# Designing a minibinder for tetratricopeptide repeat protein 33

The target is metazoan tetratricopeptide repeat protein 33, possibly a single domain of it.

Target sequence: MASFGWKRKVGEKVSKTTVQQFEKDSEQADNEDVEKEGVDWLHVIKRRREVLLEDCAAKSKRLKDEGMLLAEQGRNWEALKRWDEAIQLTPDDAVLYEMKSQVLITLQEVFLAVQSAEMATRLRPLWWEAWQTLGRAQLSLGEVELIR

Starting binder: MFTEEDVDEALSIIMGYLAEVYDYYRERFREAFRRGDREGMRRAHREKLIIIALLGFISKNEEEVKEALRELLRRLE

Computed backbone of the complex, before any changes:
């Protein structure tokens, strides 16, 4: 999406002077990539952003896999923490929300389980397992909130 | 005249309307919860479950649903 994110995602140590200078020129960004001969730092910045995005996806996948292992060991809150970190990196990965919902059901966090499963169904509406997990979360909510 | 893309769109329309119905009953549930209206909560909850079952059925049986849609569209040609 659009974006991103310039705020501060820039890795720190770009260099001391570069850090300060970076903020100022955000905009002619594209532009034509005027190649003053000097330095084509705009091109360098674009490449770095692409590398950082790839790193985010790879890191998210590792966090996803770590969470699955933790959940298999019954370490549910630790699994949720990993998936929450993965969601920060890839917020459109429906699988993260569906796995989170399953664990939240086990923990009887019924409202959070429904909320997470709803996100999975919005991200992938033709993914039937997400609807199945939403149904399980809603059934758990009924057991906690509606049965006397 | 109708293509596979039209079949995909028909399915998307069905899923979208059912999702709107789910959202409607989710909001009715939330309103009832705020009022402490347990009967309203139970009614909205039952409707949410019915819509989830429909959405799950359609998504699990996507190819069969598409085939039915394809046949219906073909009859309009």
């Amino acid at each position: 999406m659009a974006s991103f994110g310039w705020k501060r995602k820039v890795g720190e140590k770009v260099s001391k002077t570069t850090v300060q200078q970076f903020e100022k020129d955000s905009e002619q960004a594209d532009n034509e990539d005027v190649e003053k001969e000097g330095v084509d730092w705009l091109h360098v910045i674009k490449r770095r952003r692409e590398v950082l995005l790839e790193d985010c996806a790879a890191k998210s996948k590792r966090l996803k896999d770590e969470g699955m292992l933790l959940a298999e060991q019954g370490r549910n809150w630790e699994a949720l923490k990993r998936w929450d970190e993965a969601i920060q990196l890839t917020p459109d990965d429906a699988v993260l929300y569906e796995m989170k919902s399953q664990v939240l059901i086990t923990l009887q966090e019924v409202f959070l389980a429904v909320q997470s499963a709803e996100m999975a169904t919005r991200l992938r509406p033709l993914w039937w397992e997400a609807w199945q997990t939403l149904g399980r979360a809603q059934l758990s909510l009924g057991e906690v909130e509606l049965i006397r | 005249m109708f293509t596979e893309e039209d079949v995909d769109e028909a399915l998307s329309i069905i899923m979208g309307y059912l999702a709107e119905v789910y959202d409607y009953y989710r909001e009715r549930f939330r309103e009832a919860f705020r009022r402490g209206d347990r009967e309203g909560m139970r009614r909205a909850h039952r409707e949410k479950l019915i819509i989830i079952a429909l959405l799950g059925f359609i998504s699990k049986n996507e190819e069969e649903v598409k085939e039915a849609l394809r046949e219906l569209l073909r009859r309009l040609e």

Every structure and outcome here comes from computer prediction, with no affinity measured.

## Around the target's Trp128 and Trp131

Consider Phe33Ala, Leu55Phe and Ser59Pro in the binder. Do they raise, lower or preserve binding? They lower it sharply in the prediction, and no reliable complex emerges. Originally, Phe33 touches target Phe111, Leu55 meets target Trp131, and Ser59 rests against target Leu126 and Trp128. Proline may disrupt the binder's second helix, but any of these substitutions could be responsible.

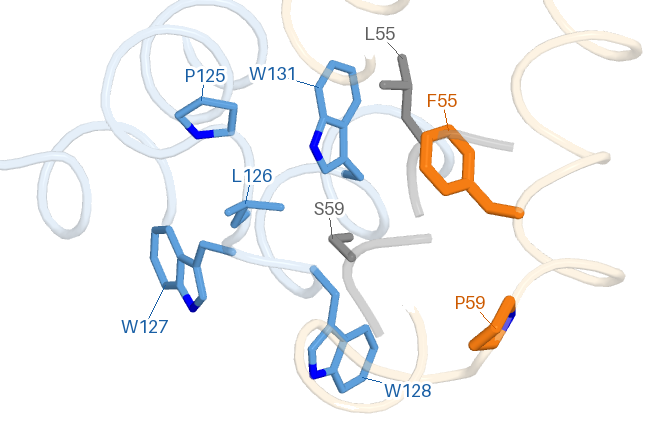
Ser59Pro and Leu55Phe overlaid on the parent pose near target Leu126, Trp128 and Trp131, with old side chains gray, new ones orange and target residues blue. Only one of the repeated predictions is pictured each time, with dashes for its possible hydrogen bonds; the text goes by what most predictions agree on, which may be fewer bonds.

Are Arg38Gln, Ser59Glu and Lys60Arg worth making? Probably not: predicted binding falls steeply, again without a trustworthy pose. In the parent sequence, Arg38 hydrogen-bonds to the target's Glu145 backbone and Lys60 lies against target Trp128. Glutamate at 59 may suit its greasy neighbors poorly, though its effect isn't isolated.

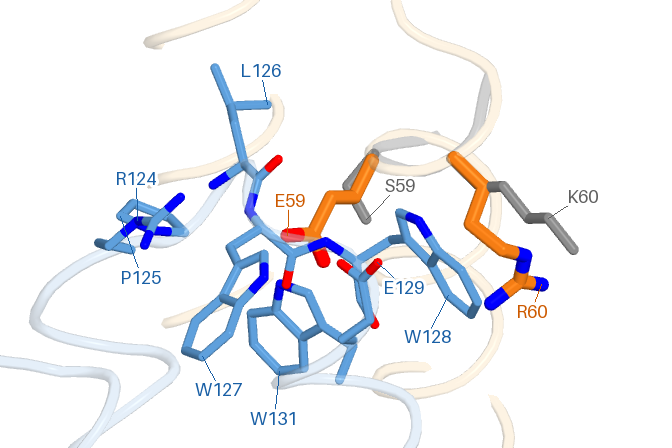
Ser59Glu and Lys60Arg overlaid on the parent pose near target Leu126 and Trp128.

Does Ala19Met leave the binder holding the target better or worse? Better, the prediction says. Alanine on the binder's first helix makes no lasting contact, whereas methionine reaches target Pro125 and Trp131. Binder Ile52 also picks up Trp131. The long, flexible side chain probably fills unused hydrophobic space. This design becomes the parent sequence.

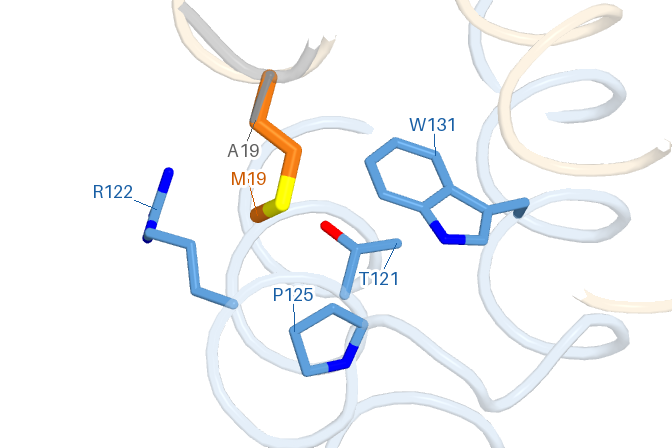
Ala19Met beside target Thr121, Arg122, Pro125 and Trp131.

How does Leu55Ala stack up against the new parent? Roughly level in predicted binding. Alanine still touches target Trp131, and binder Met15 now meets that ring too, perhaps making up for the lost bulk. Leucine stays for now.

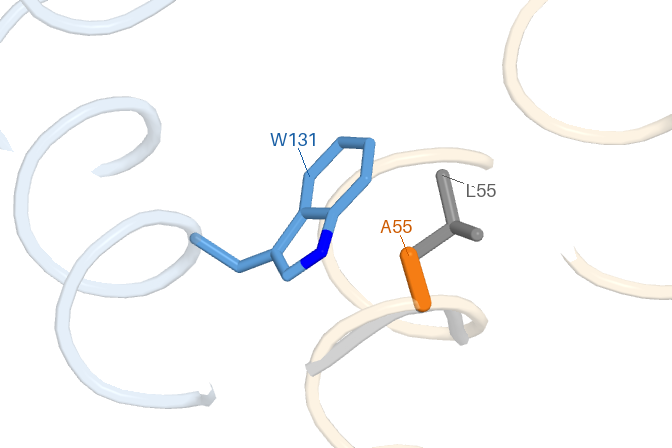
Leu55Ala beside target Trp131.

## The edges and the target's Glu118

Will Glu20Asp let the binder engage more strongly? No, about as strongly in the model. Glutamate has no consistent partner and the shorter aspartate only grazes target Trp6, so the parent is unchanged.

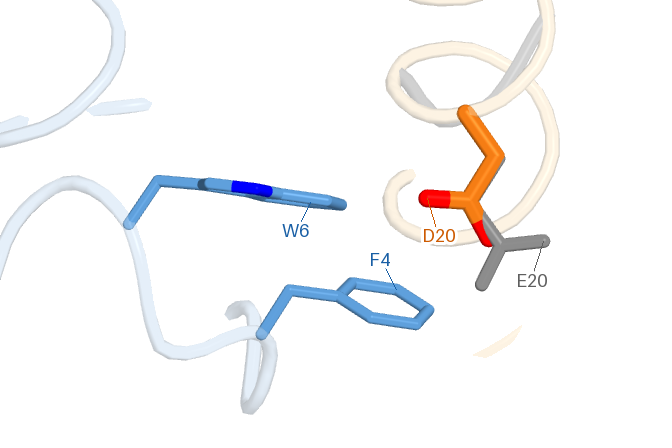
Glu20Asp near target Phe4 and Trp6, with the old binder overlaid on the new pose.

Take Lys66Arg. Does binding rise, fall or hold? It is predicted to hold. Lysine makes no stable contact, while arginine keeps the charge and just brushes target Leu126. A new hydrogen bond from binder Ser59 to the target's Pro125 backbone brings no evident benefit, and the substitution is dropped.

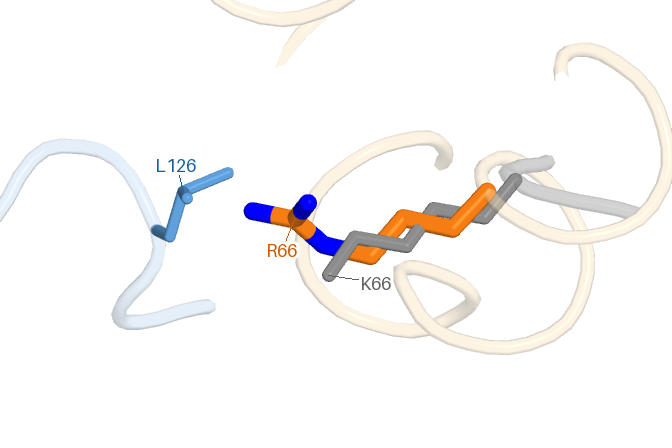
Lys66Arg near target Leu126.

Is Arg26Tyr worth it? Not for binding, where no change is expected. Arginine's salt bridge to target Glu118 gives way to tyrosine packing against target Val114, Glu118, Gln138 and Leu141. Binder Arg38 and His45 also lose their hydrogen bonds to the target backbone. Added packing may offset the lost polar contacts. Arg26 stays.

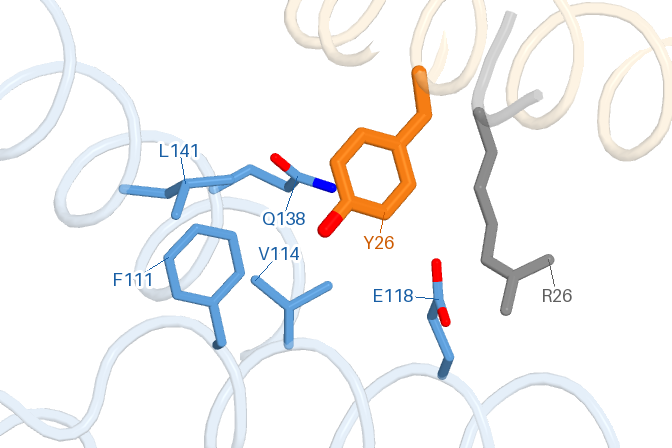
Arg26Tyr among target Phe111, Val114, Glu118, Gln138 and Leu141.

## The second helix along the target

With Glu27Ala, Leu55Ala and Leu69Ile together, is the binder's hold on the target tighter or looser than the parent's? Neither; predicted binding looks about equal. Positions 27 and 69 have no regular target contact before or after. Ala55 keeps touching target Trp131, again joined by binder Met15. The parent stands.

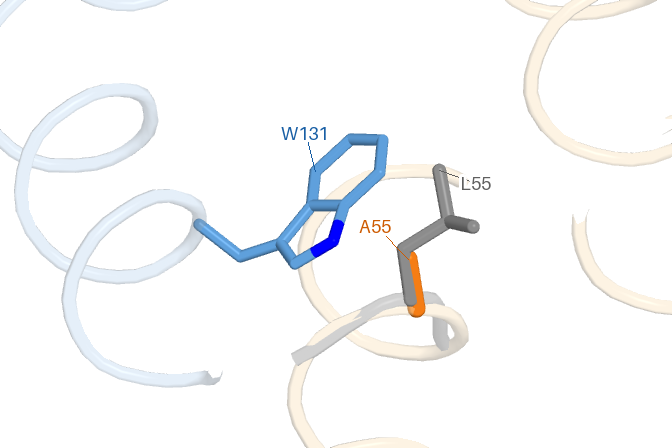
Leu55Ala beside target Trp131, with the old binder overlaid on the new pose.

How does a design with Lys48Met, Leu55Ala and Ser59Ala compare with the parent? It comes out ahead in predicted binding. Lys48's hydrogen bond to target Gln138 disappears and methionine only skims that residue, but binder His45 gains a bond to the Gln138 side chain. Binder Arg42 bonds to the target's Leu146 backbone.

Ala55 keeps target Trp131, which binder Met15 also reaches, and Ala59 keeps target Leu126 and Trp128. Alanine favors helices and plausibly suits this nonpolar patch better than serine. Since Leu55Ala alone is neutral, the gain presumably involves the other substitutions or the combination. All three enter the parent sequence.

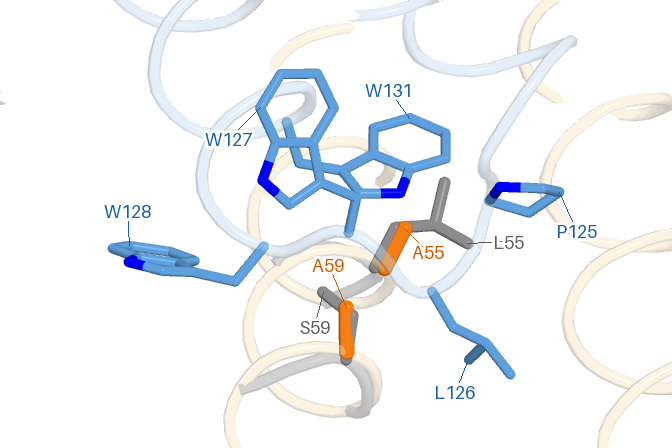
Ser59Ala and Leu55Ala beside target Pro125, Leu126, Trp128 and Trp131.

Will Gly56His strengthen the grip? No, the modelled strength is about the same. Glycine scarcely reaches target Trp128 and Trp131, while histidine sits against target Trp128 and Gln132. There seems to be room for a ring but no reward, so glycine remains.

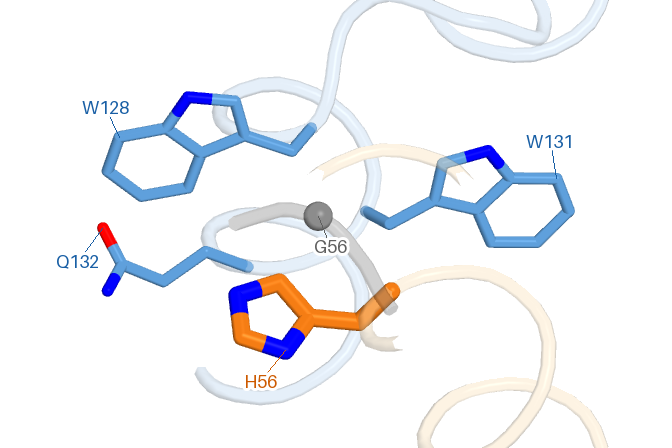
Gly56His beside target Trp128, Trp131 and Gln132.

Consider Arg42Phe. Does it raise, lower or preserve binding? It preserves it, by prediction. Arginine both packs against target Leu146 and hydrogen-bonds to its backbone, whereas phenylalanine makes only glancing contact. Those arginine contacts appear dispensable, though the parent keeps them.

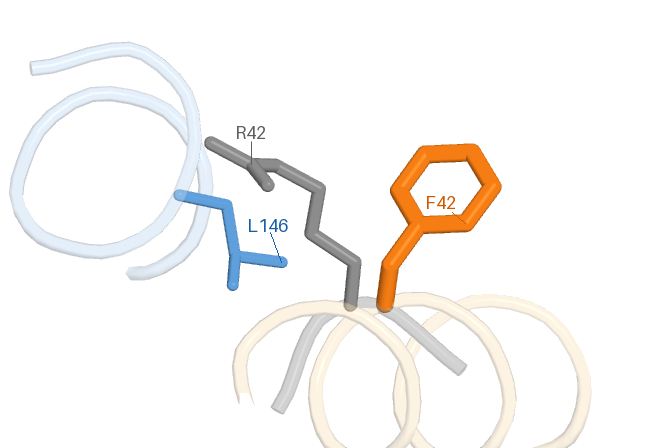
Arg42Phe near target Leu146.

## Around the target's Gly135 and Gln138

Would Tyr22Met, His45Phe and Ile52Phe pay off? Probably not; a large drop in binding is predicted. Tyr22 hydrogen-bonds to target Glu118 and Gln138, while methionine only brushes target Trp131 and Gln138. Phe45 packs against target Gln138, Leu139, Gly142 and Leu146 but cannot make histidine's hydrogen bonds. Phe52 retains target Trp131 and Gly135 but loses Leu134 and Gln138. Lost polar contacts and altered packing could both contribute.

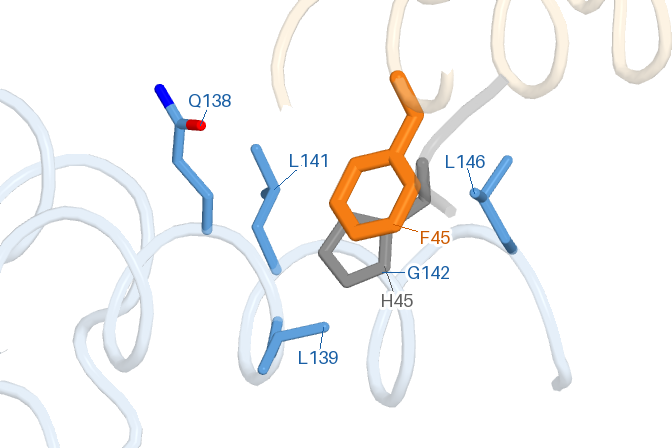
His45Phe among target Gln138, Leu139, Leu141, Gly142 and Leu146.

With Ile52Phe alone, does the design bind better or worse than its parent? Much worse, according to the prediction. Phenylalanine touches the same target residues as isoleucine: Trp131, Leu134, Gly135 and Gln138. Yet binder Tyr22 loses its bond to Gln138, and binder Phe29 and Arg42 lose contacts with target Leu146. The ring is probably too bulky here and disturbs the fit farther along. It might also account for much of the previous design's drop.

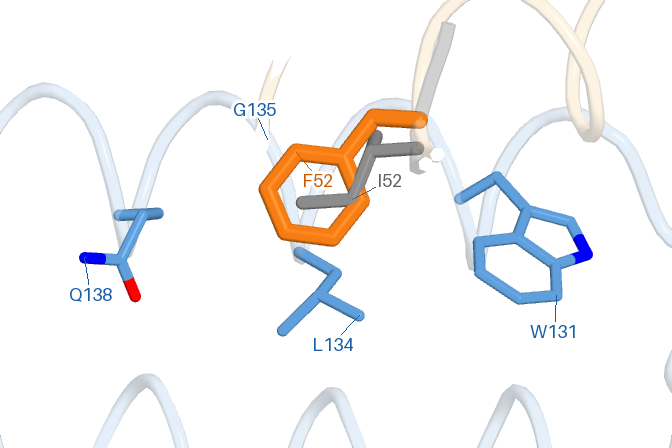
Ile52Phe among target Trp131, Leu134, Gly135 and Gln138.

## The two ends of the interface

Where do Ala55Val, Lys60His and Glu62Tyr put the binder relative to its parent? Far behind in predicted binding. Val55 adds target Trp128 to its Trp131 contact and His60 keeps Trp128, but Tyr62 loses glutamate's contact with target Leu126. On the first helix, binder Leu11, Met15 and Met19 lose target Leu126, Pro125 and Arg122, respectively. This end appears to loosen, with no single substitution clearly responsible.

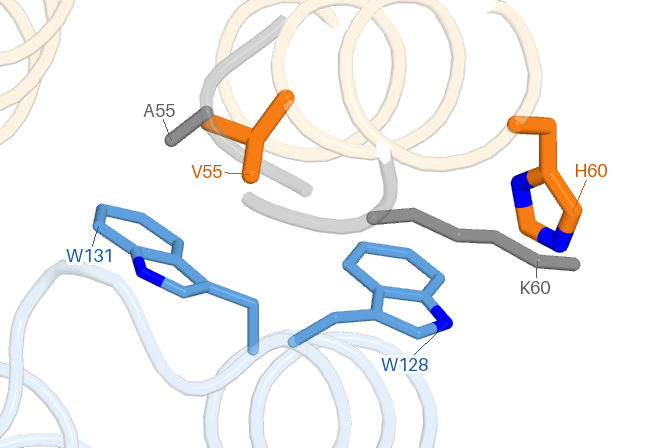
Ala55Val and Lys60His beside target Trp128 and Trp131.

Will Phe29Val, Arg38Tyr and Ala59Met give tighter binding? No, far weaker binding is predicted, and the pose moves. Val29 gives up phenylalanine's contacts with target Leu141 and Leu146, and Tyr38 loses arginine's bonds to the target backbone at Glu145 and Arg148. Met59 still meets target Leu126 and Trp128, but the first helix loses contacts with target Pro125 and Leu126. Both ends suffer, so the cause is uncertain.

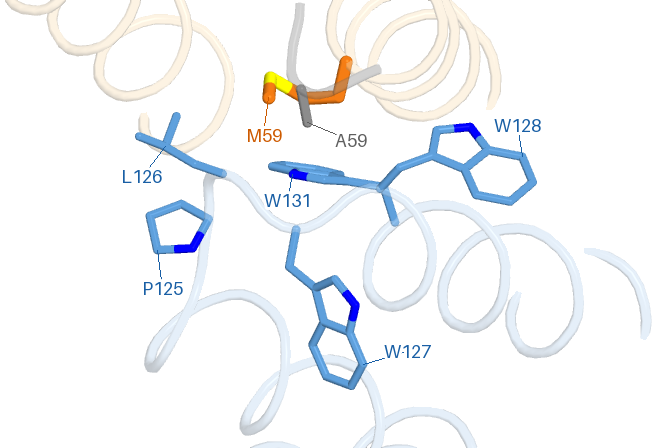
Ala59Met beside target Pro125, Leu126, Trp128 and Trp131.

Now take Phe29Met. Does binding rise, fall or hold? It holds in the model. Methionine keeps target Leu146 but loses Leu141, and binder Arg42 loses its bond to the target backbone. An aromatic ring seems optional at 29, though the parent retains it.

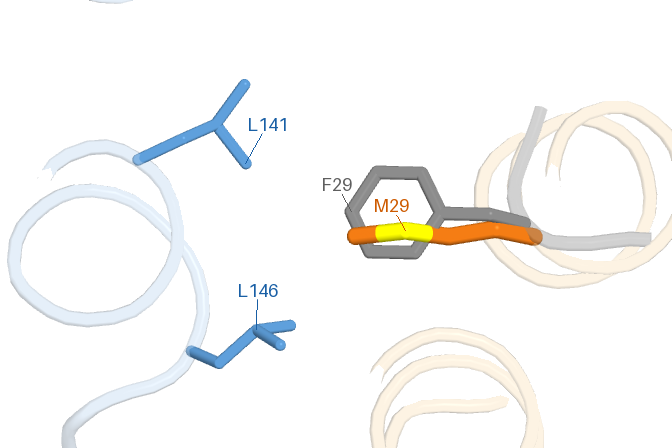
Phe29Met near target Leu141 and Leu146, with the old binder overlaid on the new pose.

Are Tyr22Phe, Ile52Leu and Ala59Arg worth making? Probably not: predicted binding plunges, and no dependable pose remains. Phenylalanine lacks the hydroxyl that bonds to target Glu118 and Gln138, leucine reshapes the side chain facing target Gly135, and arginine brings bulk and charge to a spot beside target Leu126 and Trp128. Their separate effects are unknown.

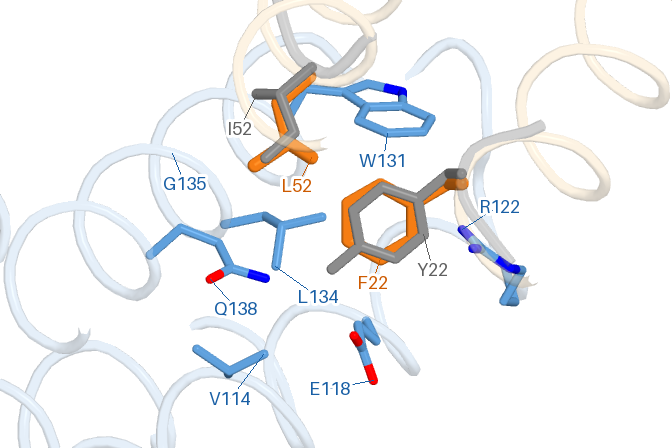
Ile52Leu and Tyr22Phe overlaid on the parent pose near target Glu118, Trp131, Leu134, Gly135 and Gln138.

## What the target wants

The best design carries Ala19Met, Lys48Met, Leu55Ala and Ser59Ala. It has a confidently modelled interface and is predicted to bind better than the starting binder.

Final binder: MFTEEDVDEALSIIMGYLMEVYDYYRERFREAFRRGDREGMRRAHREMLIIIALAGFIAKNEEEVKEALRELLRRLE

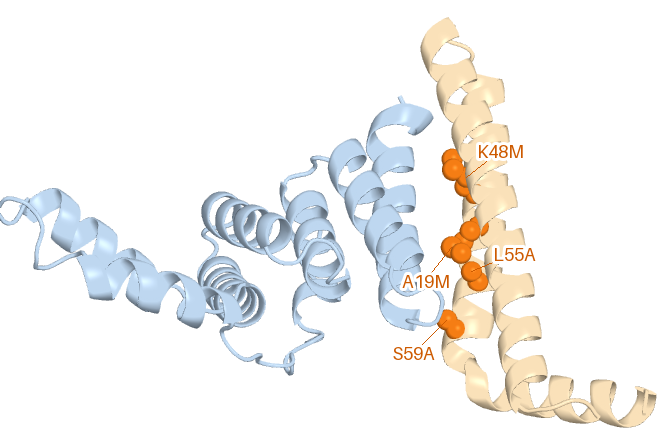
The final complex, with the target pale blue, the binder pale orange and side chains that differ from the start as orange spheres.

The predictions favor hydrophobic cover for the target's Pro125, Leu126, Trp128 and Trp131, supplied by binder Leu11, Met15 and Met19 alongside the small Ala55 and Ala59. The clearest single lessons are methionine over alanine at 19 and isoleucine over phenylalanine at 52.

They also favor keeping binder Tyr22 and His45 as hydrogen-bond partners for target Gln138, with Tyr22 also reaching Glu118, and Met48 nearby. These positions only change in groups, so that evidence is weaker. Binder position 29 accepts phenylalanine or methionine against target Leu146, while 20, 26, 42, 56 and 66 tolerate the alternatives tried without gain.

The predictions argue against phenylalanine at 52 and suggest caution with proline, charge or bulk at 59: every such design fares much worse, although those altered at 59 carry other substitutions too.